A tryptophan, with its broad aromatic ring, marked one side of the binding site on the ribosomal protein S18 acetylase RimI. The site also included a phenylalanine, a loop bearing a proline and two aspartates, and a helix carrying two arginines. A 66-residue minibinder met this surface with two helices.

Target sequence: MIRIVGPDDWAEWRDLRLAALRDAPSAFTATLADWHDAPERRWRDRLANSFNVVADLDGRAVGMATGFPRDGEVELGTLWVAPHARGRGVGEALVRAVLSWAQDRRVTLRVADHNTAAEALYRRLGFTGYGRLEYQTESRPPI

Starting binder: MTKKEMLELLLRLMMAQIMGYIAAREEAGEEVPDEIFEANSRALDALVREYNRTSRELEAEEAAAS

Structure prediction before any mutation:
């Protein structure tokens, strides 16, 4: 199940984010050292400034993603699925939740050069490009 | 407009207002006062809880109807 999270969910989000930074540090620009001892207010700010979702399995959050609103566009980021929850469509469900929230807005992302699994997922879902990928919305012909 | 669609619109509008407010404070070299931060957080959390509750109810109704 995919659910939206807000500032009151900060402790759950923190636990996911720190687990992600330990599991795949090269997949993120943020580092474990930057966030390990961050105070509650910093986590709550992070959740107030963006669209954040988590995926639940068996009553526990096992994945997360963010849509960052940026001047009329949305940047998808912070995508992670716990190792034990991989291969079950959780990553796709998280990305689709951000795309649904974005509606007609352009959605872009950056994927790390060697993160081939994430890149394969994004391309299967309709992202294209090089370096910075862009979601190709179901097209309406230009007039 | 469905209740879920209305809540999604309200979430988008509230997030835009909160981010616009924060950006304006940053441009002015000012911090967000704790009182305003707490009010924004409470409002956002309330909408998030109602959206998630409404989404779960709709999923249950669709499952029962199929």
């Amino acid at each position: 199940m995919i659910r939206i999270v807000g500032p009151d969910d900060w402790a759950e989000w923190r636990d996911l984010r720190l687990a992600a930074l330990r599991d795949a540090p090269s997949a993120f620009t943020a580092t474990l050292a930057d966030w390990h001892d961050a105070p509650e207010r910093r986590w709550r700010d992070r959740l107030a400034n963006s669209f954040n979702v988590v995926a639940d399995l068996d009553g526990r959050a096992v994945g997360m993603a963010t849509g960052f609103p940026r001047d009329g566009e949305v940047e998808l980021g912070t995508l992670w699925v716990a190792p034990h929850a991989r291969g079950r469509g959780v990553g796709e469900a998280l990305v689709r939740a951000v795309l649904s929230w974005a509606q007609d807005r352009r959605v872009t992302l950056r994927v790390a050069d060697h993160n081939t699994a994430a890149e394969a997922l994004y391309r299967r879902l309709g992202f294209t490009g090089y370096g910075r990928l862009e979601y190709q919305t179901e097209s309406r012909p230009p007039i | 407009m469905t209740k879920k669609e209305m809540l999604e619109l309200l979430l988008r509008l509230m997030m835009a207002q909160i981010m616009g407010y924060i950006a304006a404070r940053e441009e002015a070299g000012e911090e967000v006062p704790d009182e305003i931060f707490e009010a924004n957080s409470r409002a956002l959390d309330a909408l998030v809880r109602e959206y998630n509750r409404t989404s779960r109810e709709l999923e249950a109704e669709e499952a029962a109807a199929s």

All structures and outcomes were computed rather than measured, so every statement about binding is a prediction. Each mutant was made from, and compared with, the best design so far, called the reference.

## Met15→Leu

Met15, on the binder's first helix, rested against target Phe51 and Trp101. Its replacement by leucine was disfavored by the calculation. Leucine kept both partners and added target Asn49 and Ser50, but binder Arg12 lost its hydrogen bond to the Trp101 backbone. The branched side chain may have seated the helix differently.

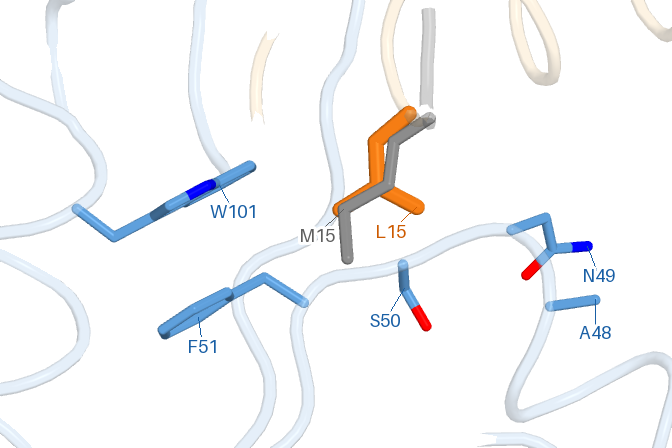
Met15→Leu near target Phe51 and Trp101, with the old side chain gray, the new one orange and target residues blue. Only one of the repeated predictions is pictured each time, with dashes for its possible hydrogen bonds; the discussion ignores those that don't recur across predictions.

## Asp45→Leu

Binder Asp45, on the second helix, touched target Pro7, hydrogen-bonded to the Asp8 backbone and paired with Arg44, despite nearby negative charges. Leucine here was strongly disfavored. The mutant could not be placed reliably, plausibly because a hydrocarbon side chain could supply neither polar interaction.

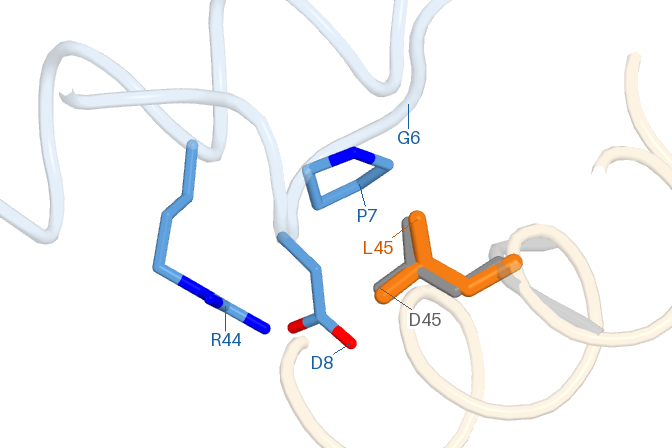
Asp45→Leu, overlaid on the earlier pose, near target Pro7, Asp8 and Arg44.

## Ser41→Thr

Ser41, on the binder's second helix, lay against target Pro7. The calculation favored threonine, and this mutant became the reference. Thr41 still met Pro7, while the backbone of binder Val32 gained a hydrogen bond to target Arg41, and binder Phe37 replaced Leu44 against target Ala48. The added methyl group may have adjusted the local packing.

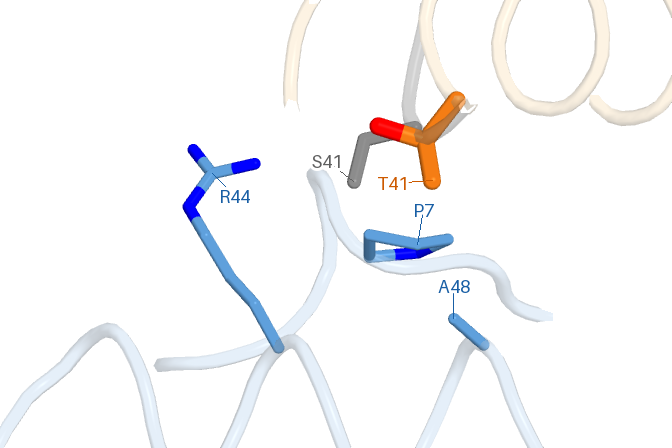
Ser41→Thr beside target Pro7, Arg44 and Ala48.

## Arg12→Lys

On the first helix, binder Arg12 contacted target Trp101 and Gln103 and hydrogen-bonded to the Trp101 backbone. Lysine was disfavored. It retained both contacts but lacked the hydrogen bond and lay near the like charge of target Arg105, either of which might have been costly in this pose.

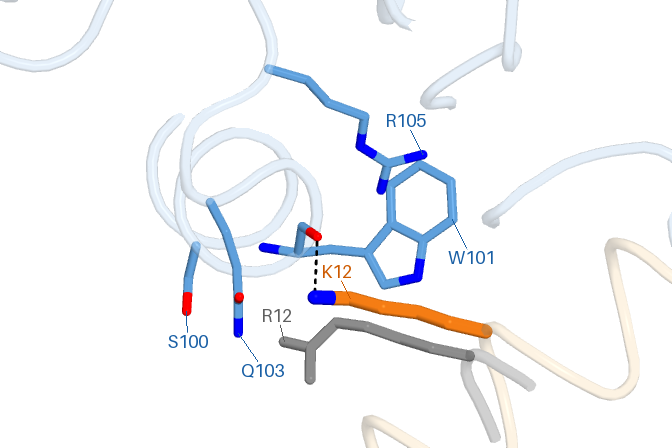
Arg12→Lys near target Trp101, Gln103 and Arg105.

## Met14→Ile, Arg25→Met and Glu59→Asp

Binder Met14 and Arg25, on the first helix, had no persistent partners, while Glu59, on the second, touched target Met1. The triple mutant was favored, and all three substitutions were carried forward.

Met25 settled against target Ala48 and Asn49, whereas Ile14 and Asp59 made no lasting contact. Binder Met19 reached target Trp101 and binder Ile22 reached Ser50 and Phe51, although Arg12 released its target partners. Added nonpolar packing along the first helix was a plausible cause, but no substitution was tested alone.

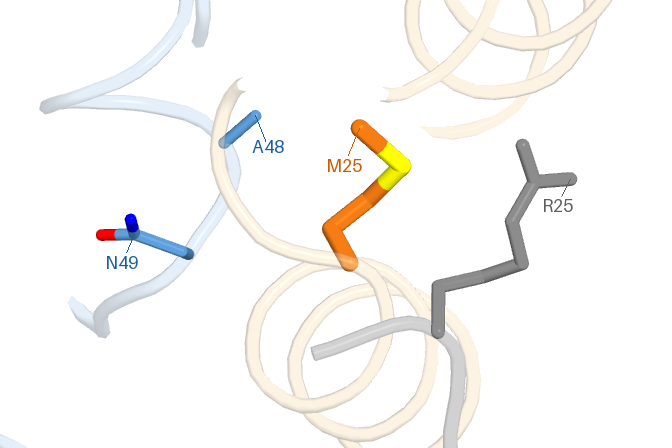
Arg25→Met near target Ala48 and Asn49, with the old binder overlaid on the new pose.

## Met15→Ser, Tyr21→Leu and Arg49→Lys

Binder Met15 lay on target Phe51 and Trp101, Tyr21 grazed target Ala48, and Arg49, on the second helix, formed a salt bridge with target Asp8. The calculation disfavored the combined substitutions. Ser15 scarcely reached Trp101, Leu21 had no stable partner, and Lys49 only brushed Asp8. Lost packing on the aromatic rings and the missing salt bridge could both have contributed.

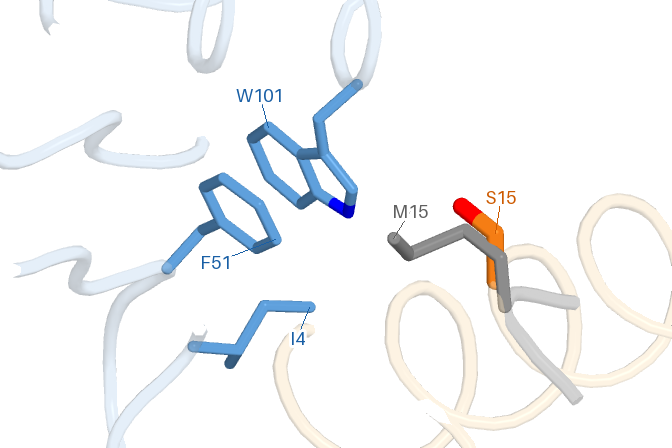
Met15→Ser near target Ile4, Phe51 and Trp101.

## Ile22→Ala, Glu26→Gln and Arg49→Met

On the binder's first helix, Ile22 covered target Asn49, Ser50 and Phe51, and Glu26 met target Asn49 and Pro69. Binder Arg49 paired with target Asp8. Changing all three was heavily disfavored. No dependable pose emerged, so harm from shrinking a nonpolar side chain or removing the charges could only be inferred.

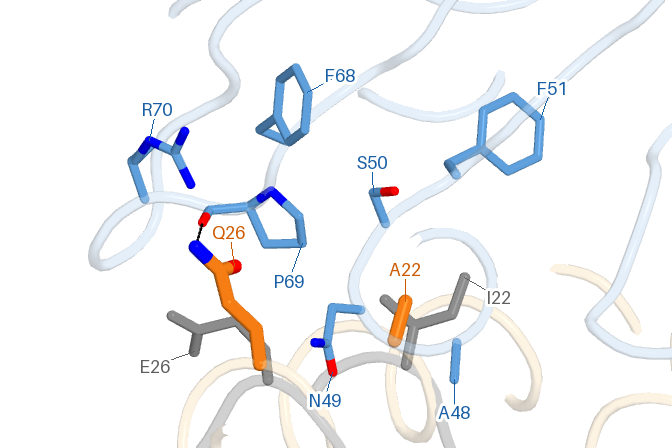
Ile22→Ala and Glu26→Gln near target Asn49, Ser50, Phe51 and Pro69.

## Leu44→Phe

Leu44, on the binder's second helix, sat against target Pro7 and Ala48. The calculation strongly disfavored phenylalanine. The ring met the same residues, but binder Met19 lost target Trp101, and Ile22 lost target Ser50 and Phe51. Binder Arg12 returned to Trp101, close to the like charge of target Arg105. The extra bulk may have disturbed the packing of the other helix.

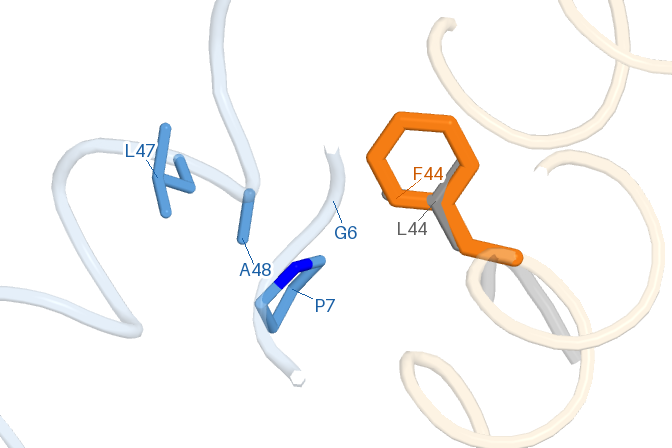
Leu44→Phe beside target Pro7, Leu47 and Ala48.

## Asp34→Ser, Phe37→Leu and Leu44→Ile

Along the binder's second helix, Asp34 paired with target Arg41, Phe37 spanned target Arg41, Arg44 and Asp45, and Leu44 met target Pro7 and Ala48. This mutant was disfavored by a wide margin. Ile44 preserved its contacts, but Ser34 and Leu37 held none, and binder Val32 lost its hydrogen bond. Detachment from the target's arginine-bearing helix was a likely cause, though the substitutions were not separated.

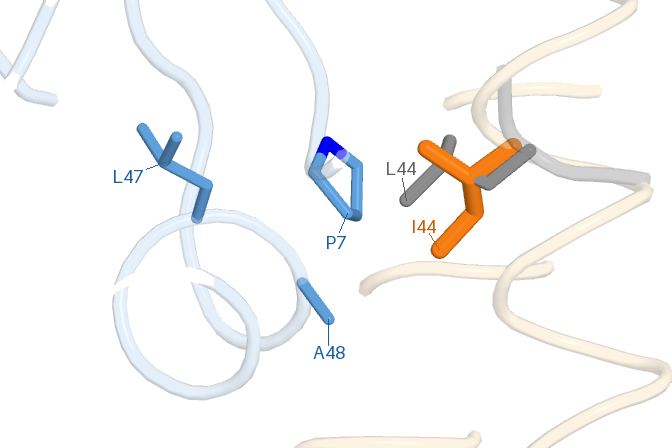
Leu44→Ile beside target Pro7, Leu47 and Ala48.

## Ile22→Asp, Glu38→Met and Leu44→Val

Binder Ile22 contacted target Asn49, Ser50 and Phe51, Glu38 skimmed target Arg44, and Leu44 touched target Pro7 and Ala48. The calculation was essentially indifferent to the three substitutions, and the reference stood. In a shifted pose, Asp22 met target Asn49 and Pro69, Met38 had no regular partner, and Val44 kept only Pro7. New contacts from binder Leu11 to target Phe51 and Trp101 may have offset the losses.

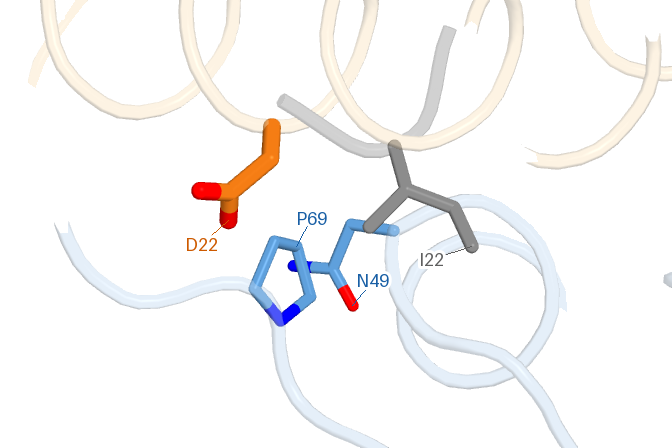
Ile22→Asp near target Asn49 and Pro69, with the old binder overlaid on the new pose.

## Glu8→Arg

Binder Glu8, on the first helix, had no sustained contact with the target. Reversing its charge was neither favored nor disfavored, and the substitution was not kept. Arg8 likewise stayed off the interface, and a new salt bridge between binder Glu38 and target Arg44 brought no evident benefit.

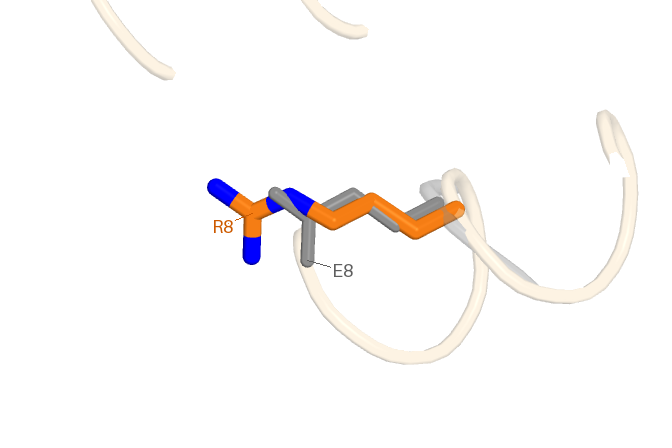
Glu8→Arg, with no target residue close enough to draw.

## Tyr21→Phe, Phe37→Asp and Thr41→Tyr

Binder Tyr21 lightly touched target Ala48, Phe37 covered target Arg41, Arg44 and Asp45, and Thr41 met target Pro7. Together, the substitutions were strongly disfavored.

Phe21 made no stable contact, while Tyr41 reached target Pro7, Arg44 and Ala48 and hydrogen-bonded to target Asp45. Asp37 paired with target Arg41 but also approached the negative charge of that same Asp45, and binder Val32 lost its hydrogen bond. The new polar interactions perhaps failed to make up for the repulsion and lost aromatic packing.

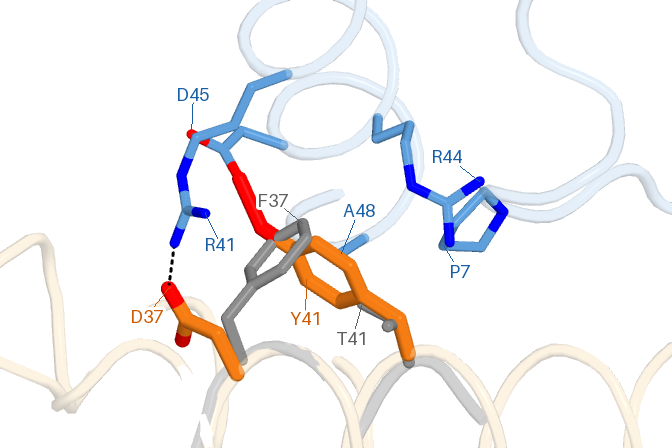
Thr41→Tyr and Phe37→Asp near target Pro7, Arg41, Arg44, Asp45 and Ala48.

## Met6→Arg

Met6, early in the binder's first helix, had no persistent target partner. Arginine was favored by the calculation and entered the reference. Arg6 also made no lasting contact, but the pose shifted. Binder Leu11 gained target Phe51, Ser100 and Trp101, while binder Met15, Met19 and Ile22 lost Phe51, Trp101 and Ser50, respectively. The contacts did not explain how the substitution produced this change.

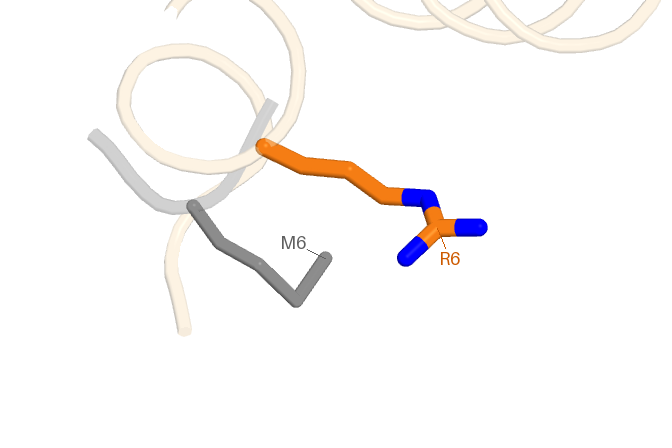
Met6→Arg, with the old binder overlaid on the new pose and no target residue close enough to draw.

## Arg12→Tyr

Binder Arg12 now touched only target Gln103. Tyrosine made little difference to the calculation and was not retained. It had no steady partner, suggesting that the Gln103 contact mattered little in this pose.

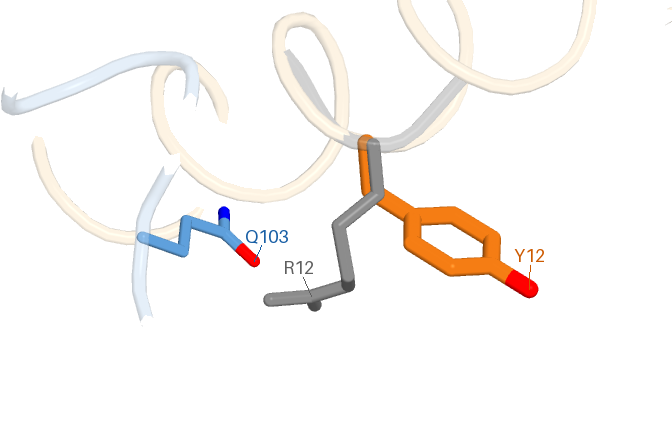
Arg12→Tyr near target Gln103.

## Glu31→Asn

Glu31, in the binder's connecting loop, formed a salt bridge with target Arg41 while lying near target Asp45. The calculation showed no clear preference for asparagine, so glutamate stayed. Asn31 only grazed both residues, and the losses of attraction and repulsion may have cancelled.

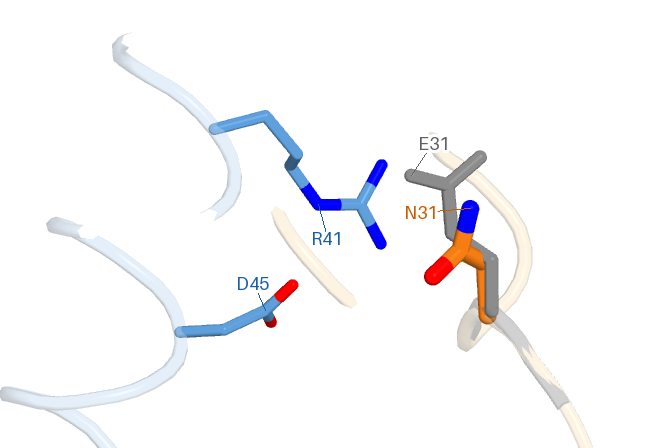
Glu31→Asn near target Arg41 and Asp45.

## Met19→Ser

Binder Met19, on the first helix, leaned on target Pro69. Serine came out about even with the reference and was not adopted. It lost the contact, which was apparently dispensable.

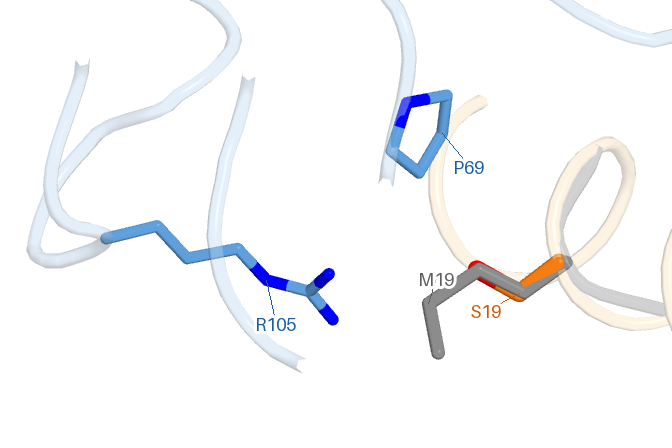
Met19→Ser near target Pro69 and Arg105.

## The resulting design

The best design combined Met6→Arg, Met14→Ile, Arg25→Met, Ser41→Thr and Glu59→Asp. It was strongly favored over the starting binder, and its interface was predicted with confidence.

Final binder: MTKKERLELLLRLIMAQIMGYIAAMEEAGEEVPDEIFEANTRALDALVREYNRTSRELDAEEAAAS

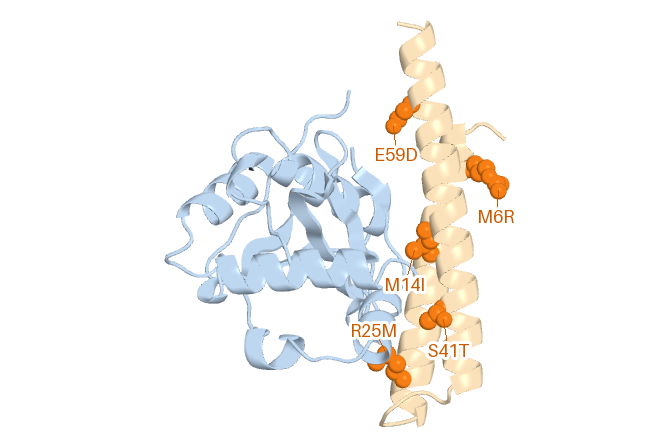
The final complex, with the target pale blue, the binder pale orange and side chains that differ from the start as orange spheres.

The predictions favored a nonpolar face on the binder's first helix, with Leu11, Ile14, Met15 and Ile18 covering the region around target Phe51 and Trp101, and Ile22 and Met25 beside target Asn49. On the second helix, they favored threonine over serine at position 41, leucine over phenylalanine at 44, and aspartate over leucine at 45, all against target Pro7. Combined substitutions suggested, less directly, keeping aromatic Phe37 on the target's arginine-bearing helix, acidic Asp34 opposite target Arg41, and basic Arg49 opposite target Asp8.

Binder positions 12, 19 and 31 tolerated the substitutions tried in the final pose. The changes to avoid, according to the predictions, were shorter side chains at binder position 15, added bulk at 44, and loss of the second helix's aromatic and charged anchors.